Q: The target is ferrous iron transport protein A from Spirochaetota: MSLEALEKGKRAVVARIEGGLYAREKLLELGVVPGVPVRKLQGGRNGTVLVEVLGSQVMIGHGLAAKVMLG

The starting binder is a nanobody, numbered sequentially along its chain: DVQLVESGGGSVQAGGSLRLSCAASGKTSGILLMGWFRQAPGKEREGVAAGLTSIDKTYYADSVKGRFTVSLDNAENTVYLQMNSLKPEDTALYYCAAVVLLDPYSRDFEAKMYWGQGTQVTVSS

Predicted structure:
Amino acid sequence: MSLEALEKGKRAVVARIEGGLYAREKLLELGVVPGVPVRKLQGGRNGTVLVEVLGSQVMIGHGLAAKVMLG
Amino acid sequence: DVQLVESGGGSVQAGGSLRLSCAASGKTSGILLMGWFRQAPGKEREGVAAGLTSIDKTYYADSVKGRFTVSLDNAENTVYLQMNSLKPEDTALYYCAAVVLLDPYSRDFEAKMYWGQGTQVTVSS
């Protein structure tokens, strides 16, 4: 299940990032790395998701969110 | 494997300061991020502050911005949390955490988060 598919309000732990180096670098800059817990605050409207990660809220584009696999 | 040992917790009056430290040992060459989480009684564990090892990028919970400072000593694989202007709401068990690459030679970008045992911080009014 990807972060894009996670239900609003649910928590999960990032299992892995699918995609190339660009996706990994962008998600790393946001603190979205394997092992880190995340919570979806808002989903999918206009192709972006809002998540809480490392105590902050970050916006993640739909394409990148679909590459974040949850465990 | 990586082991994390926290120190520096204790009791302090509101307005006071504490400095936490956490040293990583074991297979530390793949550490990507070190940081701090906390859990107060009856609440879920929450992120507090963290830093990347590869670039000068830090993250802070909104509730601690301007009061807490995270810093990393990459040579010693140690992360610190300077906590100033402490409030009773900061009372919690503080956990050190490290995100470590599972295979530094792999293109899979897989990592695991390791946790310390926690150090108690108590702020009295």

How does it sit?

A: In CDR3, F109 lies against target I17, R24 and P34, with V99, A111 and M113 along target V33 to V36. CDR2 covers target L28 to G31 and L54. In the framework, F37 meets target P37 and L54, and E44 forms a salt bridge with target R11. All structures and binding outcomes here are computed, not measured.

Q: Does F109G+A111G improve binding, or is it a liability?

A: It improves predicted binding and becomes the baseline. Both CDR3 positions give up their snug contact with target P34, and the glycines only graze the surface around target A15 and P34. Binder L32 and K57 newly reach target V33 and E29, respectively. Trimming may let the loop settle differently, but neither mutation can be credited alone.

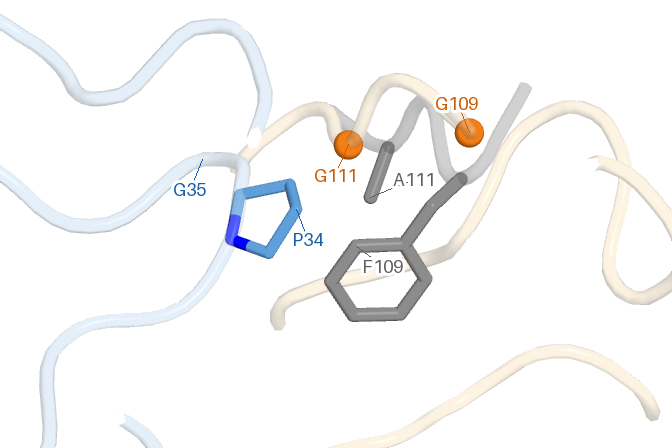
F109G+A111G near target P34 and G35, with the old binder laid onto the new pose, old side chains gray, new ones orange and target residues blue. These views use one predicted model apiece and draw its polar contacts as dashes; the text goes by what most predictions agree on, which may be fewer bonds.

Q: Is Y59V harmful or helpful?

A: Harmful, the prediction suggests, so Y59 stays. This CDR2 tyrosine hydrogen-bonds to the backbone of target L28 and rests against target L30, G31 and L54. The variant has no reliable pose, but valine may be too short for this patch.

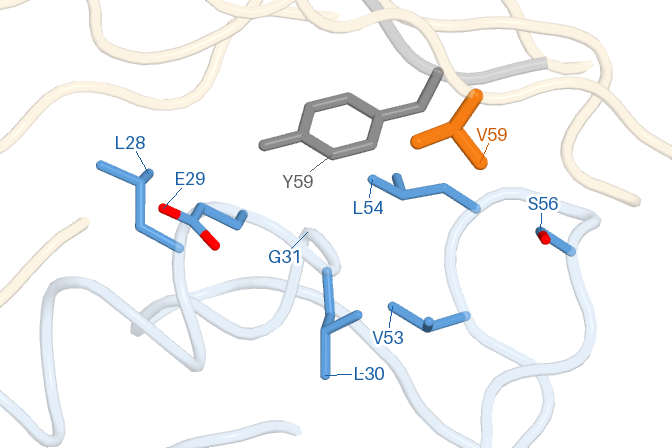
Y59V beside target L28 to G31 and L54.

Q: Up, down, or flat: binding after M113N?

A: Flat, as modelled, so the baseline stands. This CDR3 position trades nonpolar contact with target P37 for a hydrogen bond to the backbone of target G35, and binder G111 gains one with target A15. Gains and losses seem to cancel.

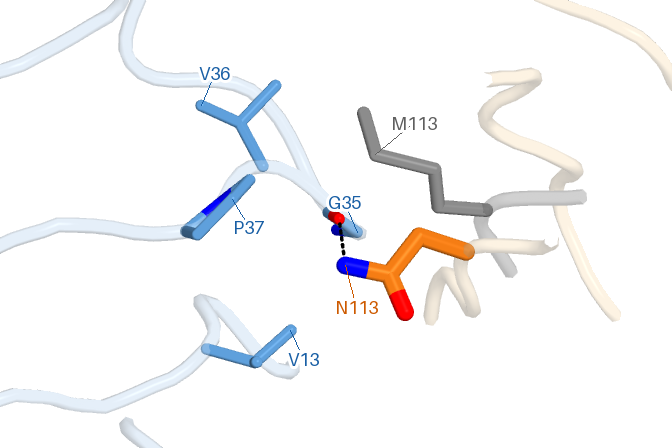
M113N near target G35, V36 and P37.

Q: Is G111W better, worse, or the same as the baseline?

A: Predicted to be worse, and not kept. In CDR3, G111 skims target A15, P34 and G35. Tryptophan yields no dependable pose, perhaps because its large ring lacks room there.

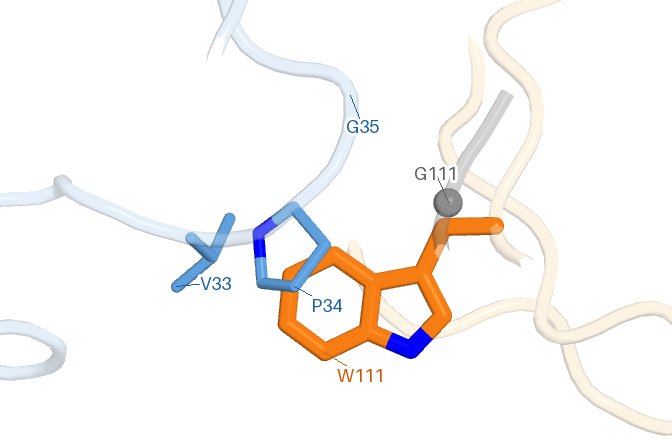
G111W laid onto the earlier design's pose, near target V33, P34 and G35.

Q: I'm deciding whether to order D108Y. Does it bind better or worse than the baseline?

A: Better; predicted binding improves, making it the new baseline. The CDR3 aspartate's salt bridge with target R24 gives way to tyrosine lying against that arginine. A broad aromatic surface may suit this spot more than an exposed charge pair.

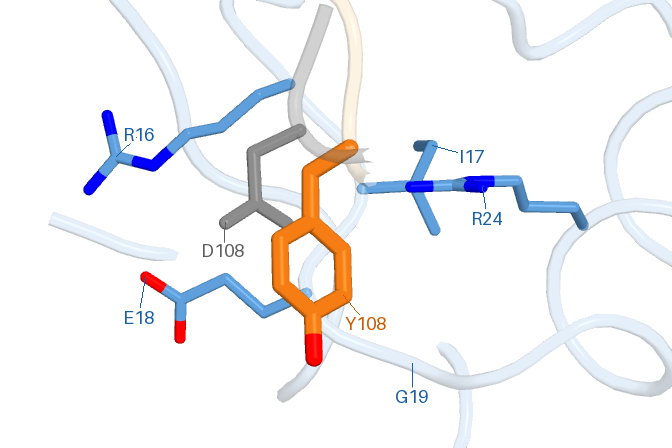
D108Y beside target R16 to G19 and R24.

Q: Does L33S+G111Y improve binding, or is it a liability?

A: It's a large predicted liability and is dropped. L33 in CDR1 only brushes target L54, and the variant has no trustworthy pose. Tyrosine at 111 may crowd the surface near target P34, as tryptophan seems to, though the serine could contribute.

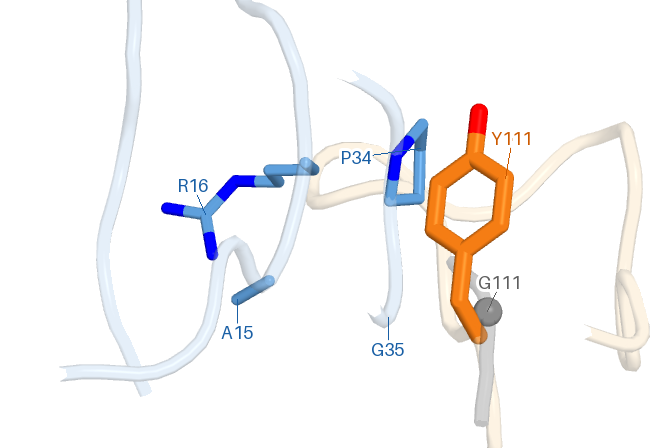
G111Y laid onto the earlier design's pose, near target A15, R16, P34 and G35.

Q: Is L52M+E110W harmful or helpful?

A: Harmful in the model, so neither is kept. Methionine in CDR2 retains leucine's contact with target L28. Tryptophan in CDR3 presses against target A15 and R16, which glutamate only grazes, but binder Y108 leaves target R24. The added bulk may unsettle the loop, although the mutations aren't separated.

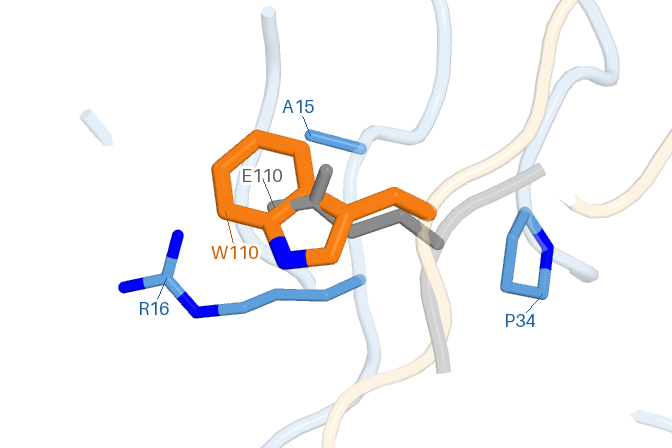
E110W near target A15, R16 and P34.

Q: Up, down, or flat: binding after G109S+M113K?

A: Sharply down by prediction; the baseline holds. No credible pose emerges. Serine could constrain CDR3 near target P34, or lysine could put a charge where methionine meets nonpolar target V36 and P37.

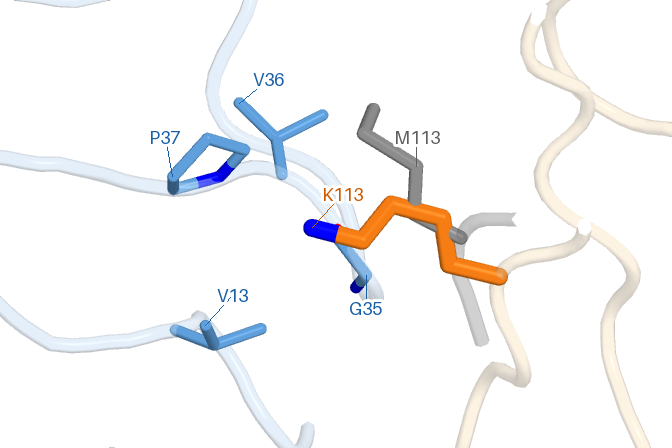
M113K near target G35, V36 and P37.

Q: Is V99S better, worse, or the same as the baseline?

A: Better, as computed, and it is carried forward. Valine in CDR3 rests on target G35, whereas serine sits against target V33 and hydrogen-bonds to the backbone of target P34. A small hydroxyl plausibly suits that exposed carbonyl. Binder L33 also reaches target V33, while binder Y108 loses contact with target R24.

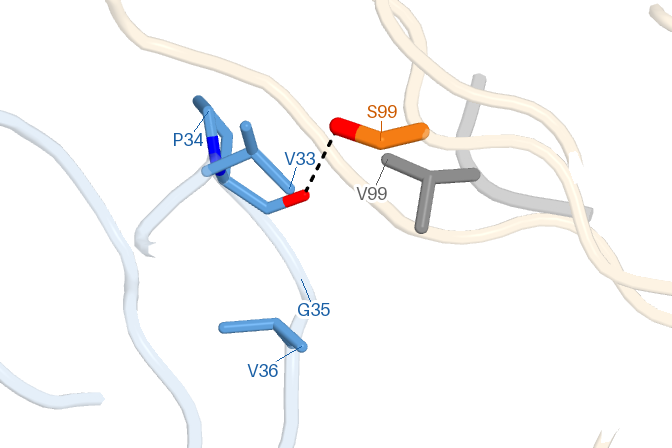
V99S beside target V33 to V36.

Q: I'm considering Y108K+E110D. Does it bind better or worse?

A: Worse; predicted binding drops, so both are discarded. In this baseline, Y108 shares a backbone hydrogen bond with target I17 and leans on target E18, while E110 lies against target R16. Both replacements make only glancing contact, suggesting that this stretch of CDR3 loosens.

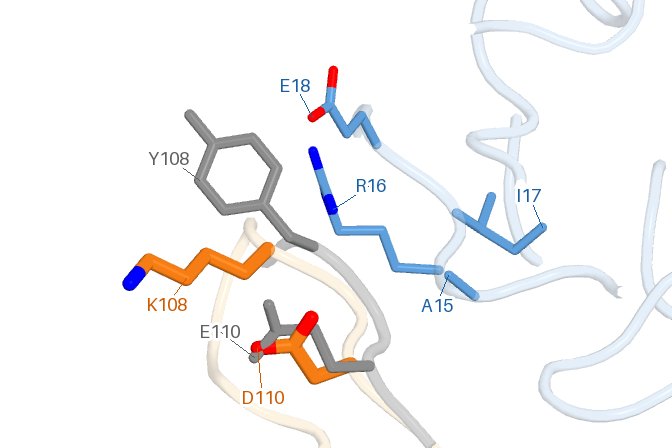
Y108K+E110D near target A15 to E18.

Q: Does L32E+G109E improve binding, or is it a liability?

A: The model makes it a liability, leaving the baseline unchanged. Both positions, in CDR1 and CDR3, go from faint contact to salt bridges with target R24. However, binder S106 loses its hydrogen bond to that arginine, and E109 replaces Y108 in bonding to the backbone of target I17. The new charge pairs may not repay that rearrangement.

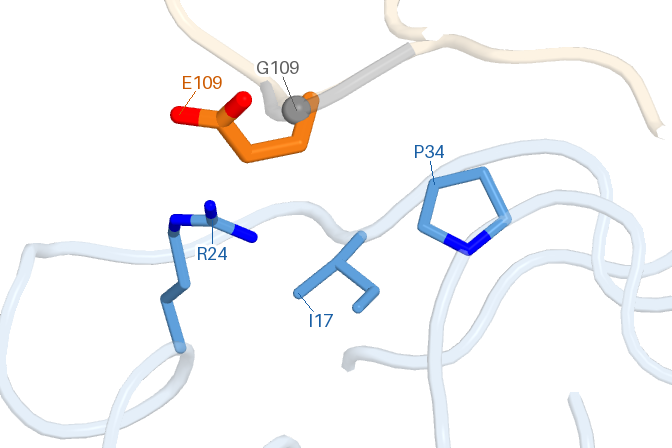
G109E near target I17, R24 and P34.

Q: Is A50P+G109H harmful or helpful?

A: Very harmful by prediction, and set aside. A50 in CDR2 touches target L54, and G109 skirts target I17, R24 and P34. Without a convincing pose the cause is uncertain: proline could distort the binder's strand, or histidine could crowd CDR3.

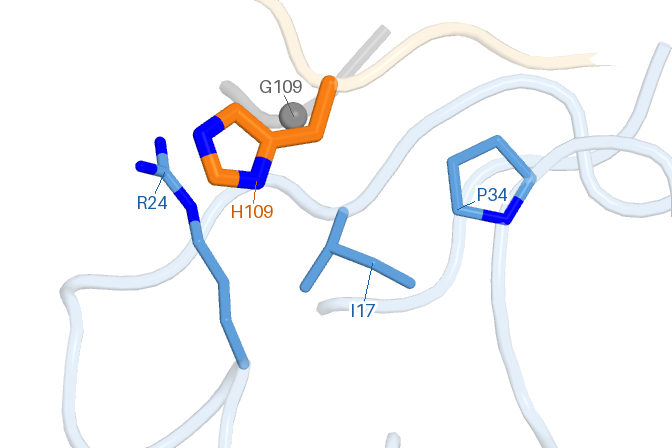
G109H near target I17, R24 and P34.

Q: Up, down, or flat: binding after L32I+Y59L?

A: Up, as modelled, and the pair joins the baseline. In CDR1, isoleucine nestles against target L28 and V33, where leucine only brushes target P34. In CDR2, L59 keeps target L54 but gives up tyrosine's hydrogen bonds and contacts along target L28 to G31. Better nonpolar fit may explain the gain, though neither mutation is isolated.

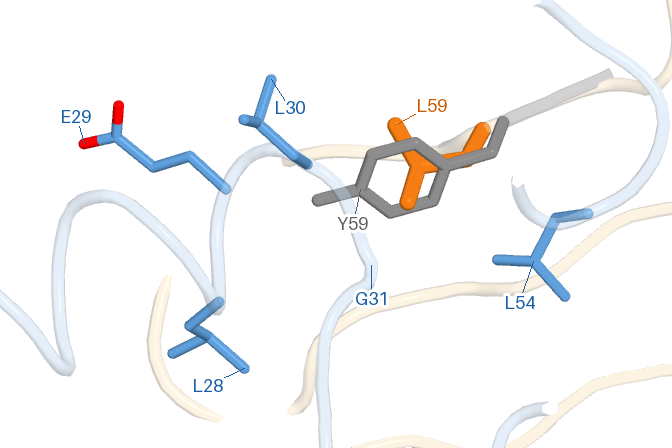
Y59L beside target L28 to G31 and L54.

Q: Is K112Y better, worse, or the same as the baseline?

A: Predicted to be about the same, so K112 stays. Either side chain at this CDR3 position hardly reaches target P34, which probably explains the indifference.

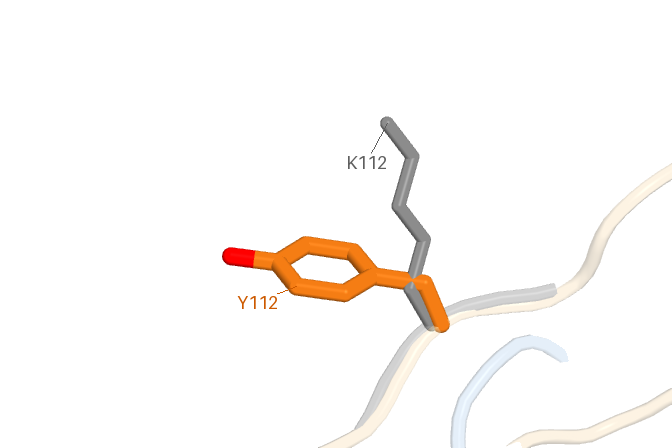
K112Y, with no target residue close enough to draw.

Q: If I order L59F, should it bind better or worse?

A: Neither; predicted binding is about the same, and L59 remains. Phenylalanine keeps target L54 and recovers target E29, L30 and G31 without evident benefit. Reaching L54 may be what counts, since tyrosine, leucine and phenylalanine all do.

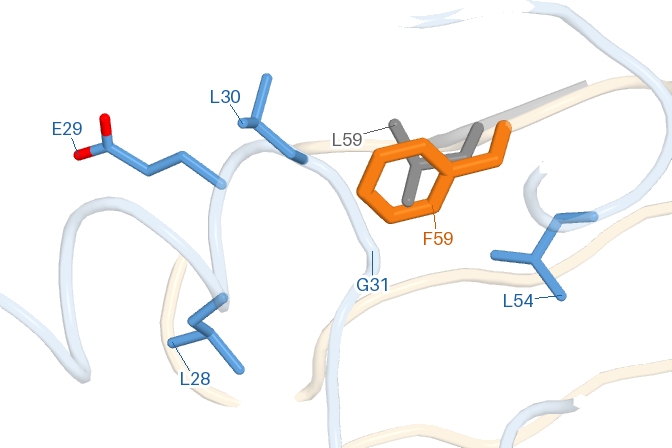
L59F beside target L28 to G31 and L54.

Q: Does L101P+E110D improve binding, or is it a liability?

A: It's a predicted liability and isn't adopted. Position 101 has no consistent target contact either way, while D110 forms a salt bridge with target R16, which E110 rests against. These contacts don't explain the drop; proline might reshape CDR3.

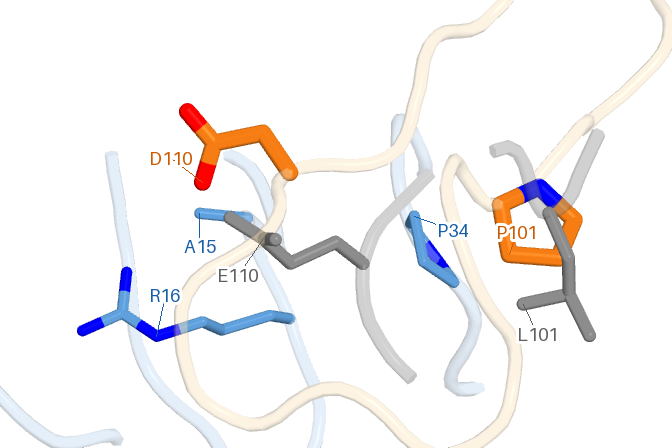
L101P+E110D near target A15, R16 and P34.

Q: Which design is best overall?

A: The one carrying L32I+Y59L+V99S+D108Y+F109G+A111G, predicted to bind far better than the start, with a confidently modelled interface: DVQLVESGGGSVQAGGSLRLSCAASGKTSGIILMGWFRQAPGKEREGVAAGLTSIDKTLYADSVKGRFTVSLDNAENTVYLQMNSLKPEDTALYYCAASVLLDPYSRYGEGKMYWGQGTQVTVSS

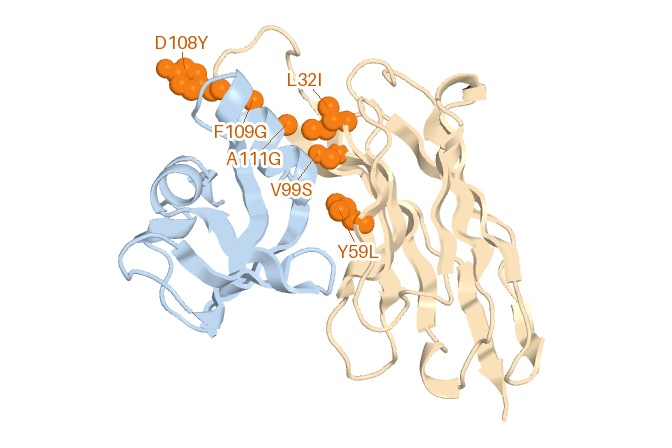
The final complex, with the target pale blue, the binder pale orange and side chains that differ from the start as orange spheres.

Q: What does this target want from a binder?

A: The predictions favor nonpolar cover for target L28 and V33, from binder I32, L33 and L52, and for target L54, from binder F37 and a leucine or aromatic at 59. Binder E44 pairs with target R11 at the edge.

In CDR3, they favor serine at 99 to bond with the backbone of target P34, tyrosine at 108 beside target I17 and E18, and glycines at 109 and 111. Glutamate at 110 is worth retaining against target R16, though its replacements all come paired with other mutations. Position 112 accepts lysine or tyrosine, and 113 methionine or asparagine.

They disfavor valine at 59 and bulk at 111. Side chains at 109, lysine at 108 or 113, and proline at 50 or 101 are suspect, but only from paired mutations. Extra salt bridges to target R24 or R16 bring no predicted gain in these trials.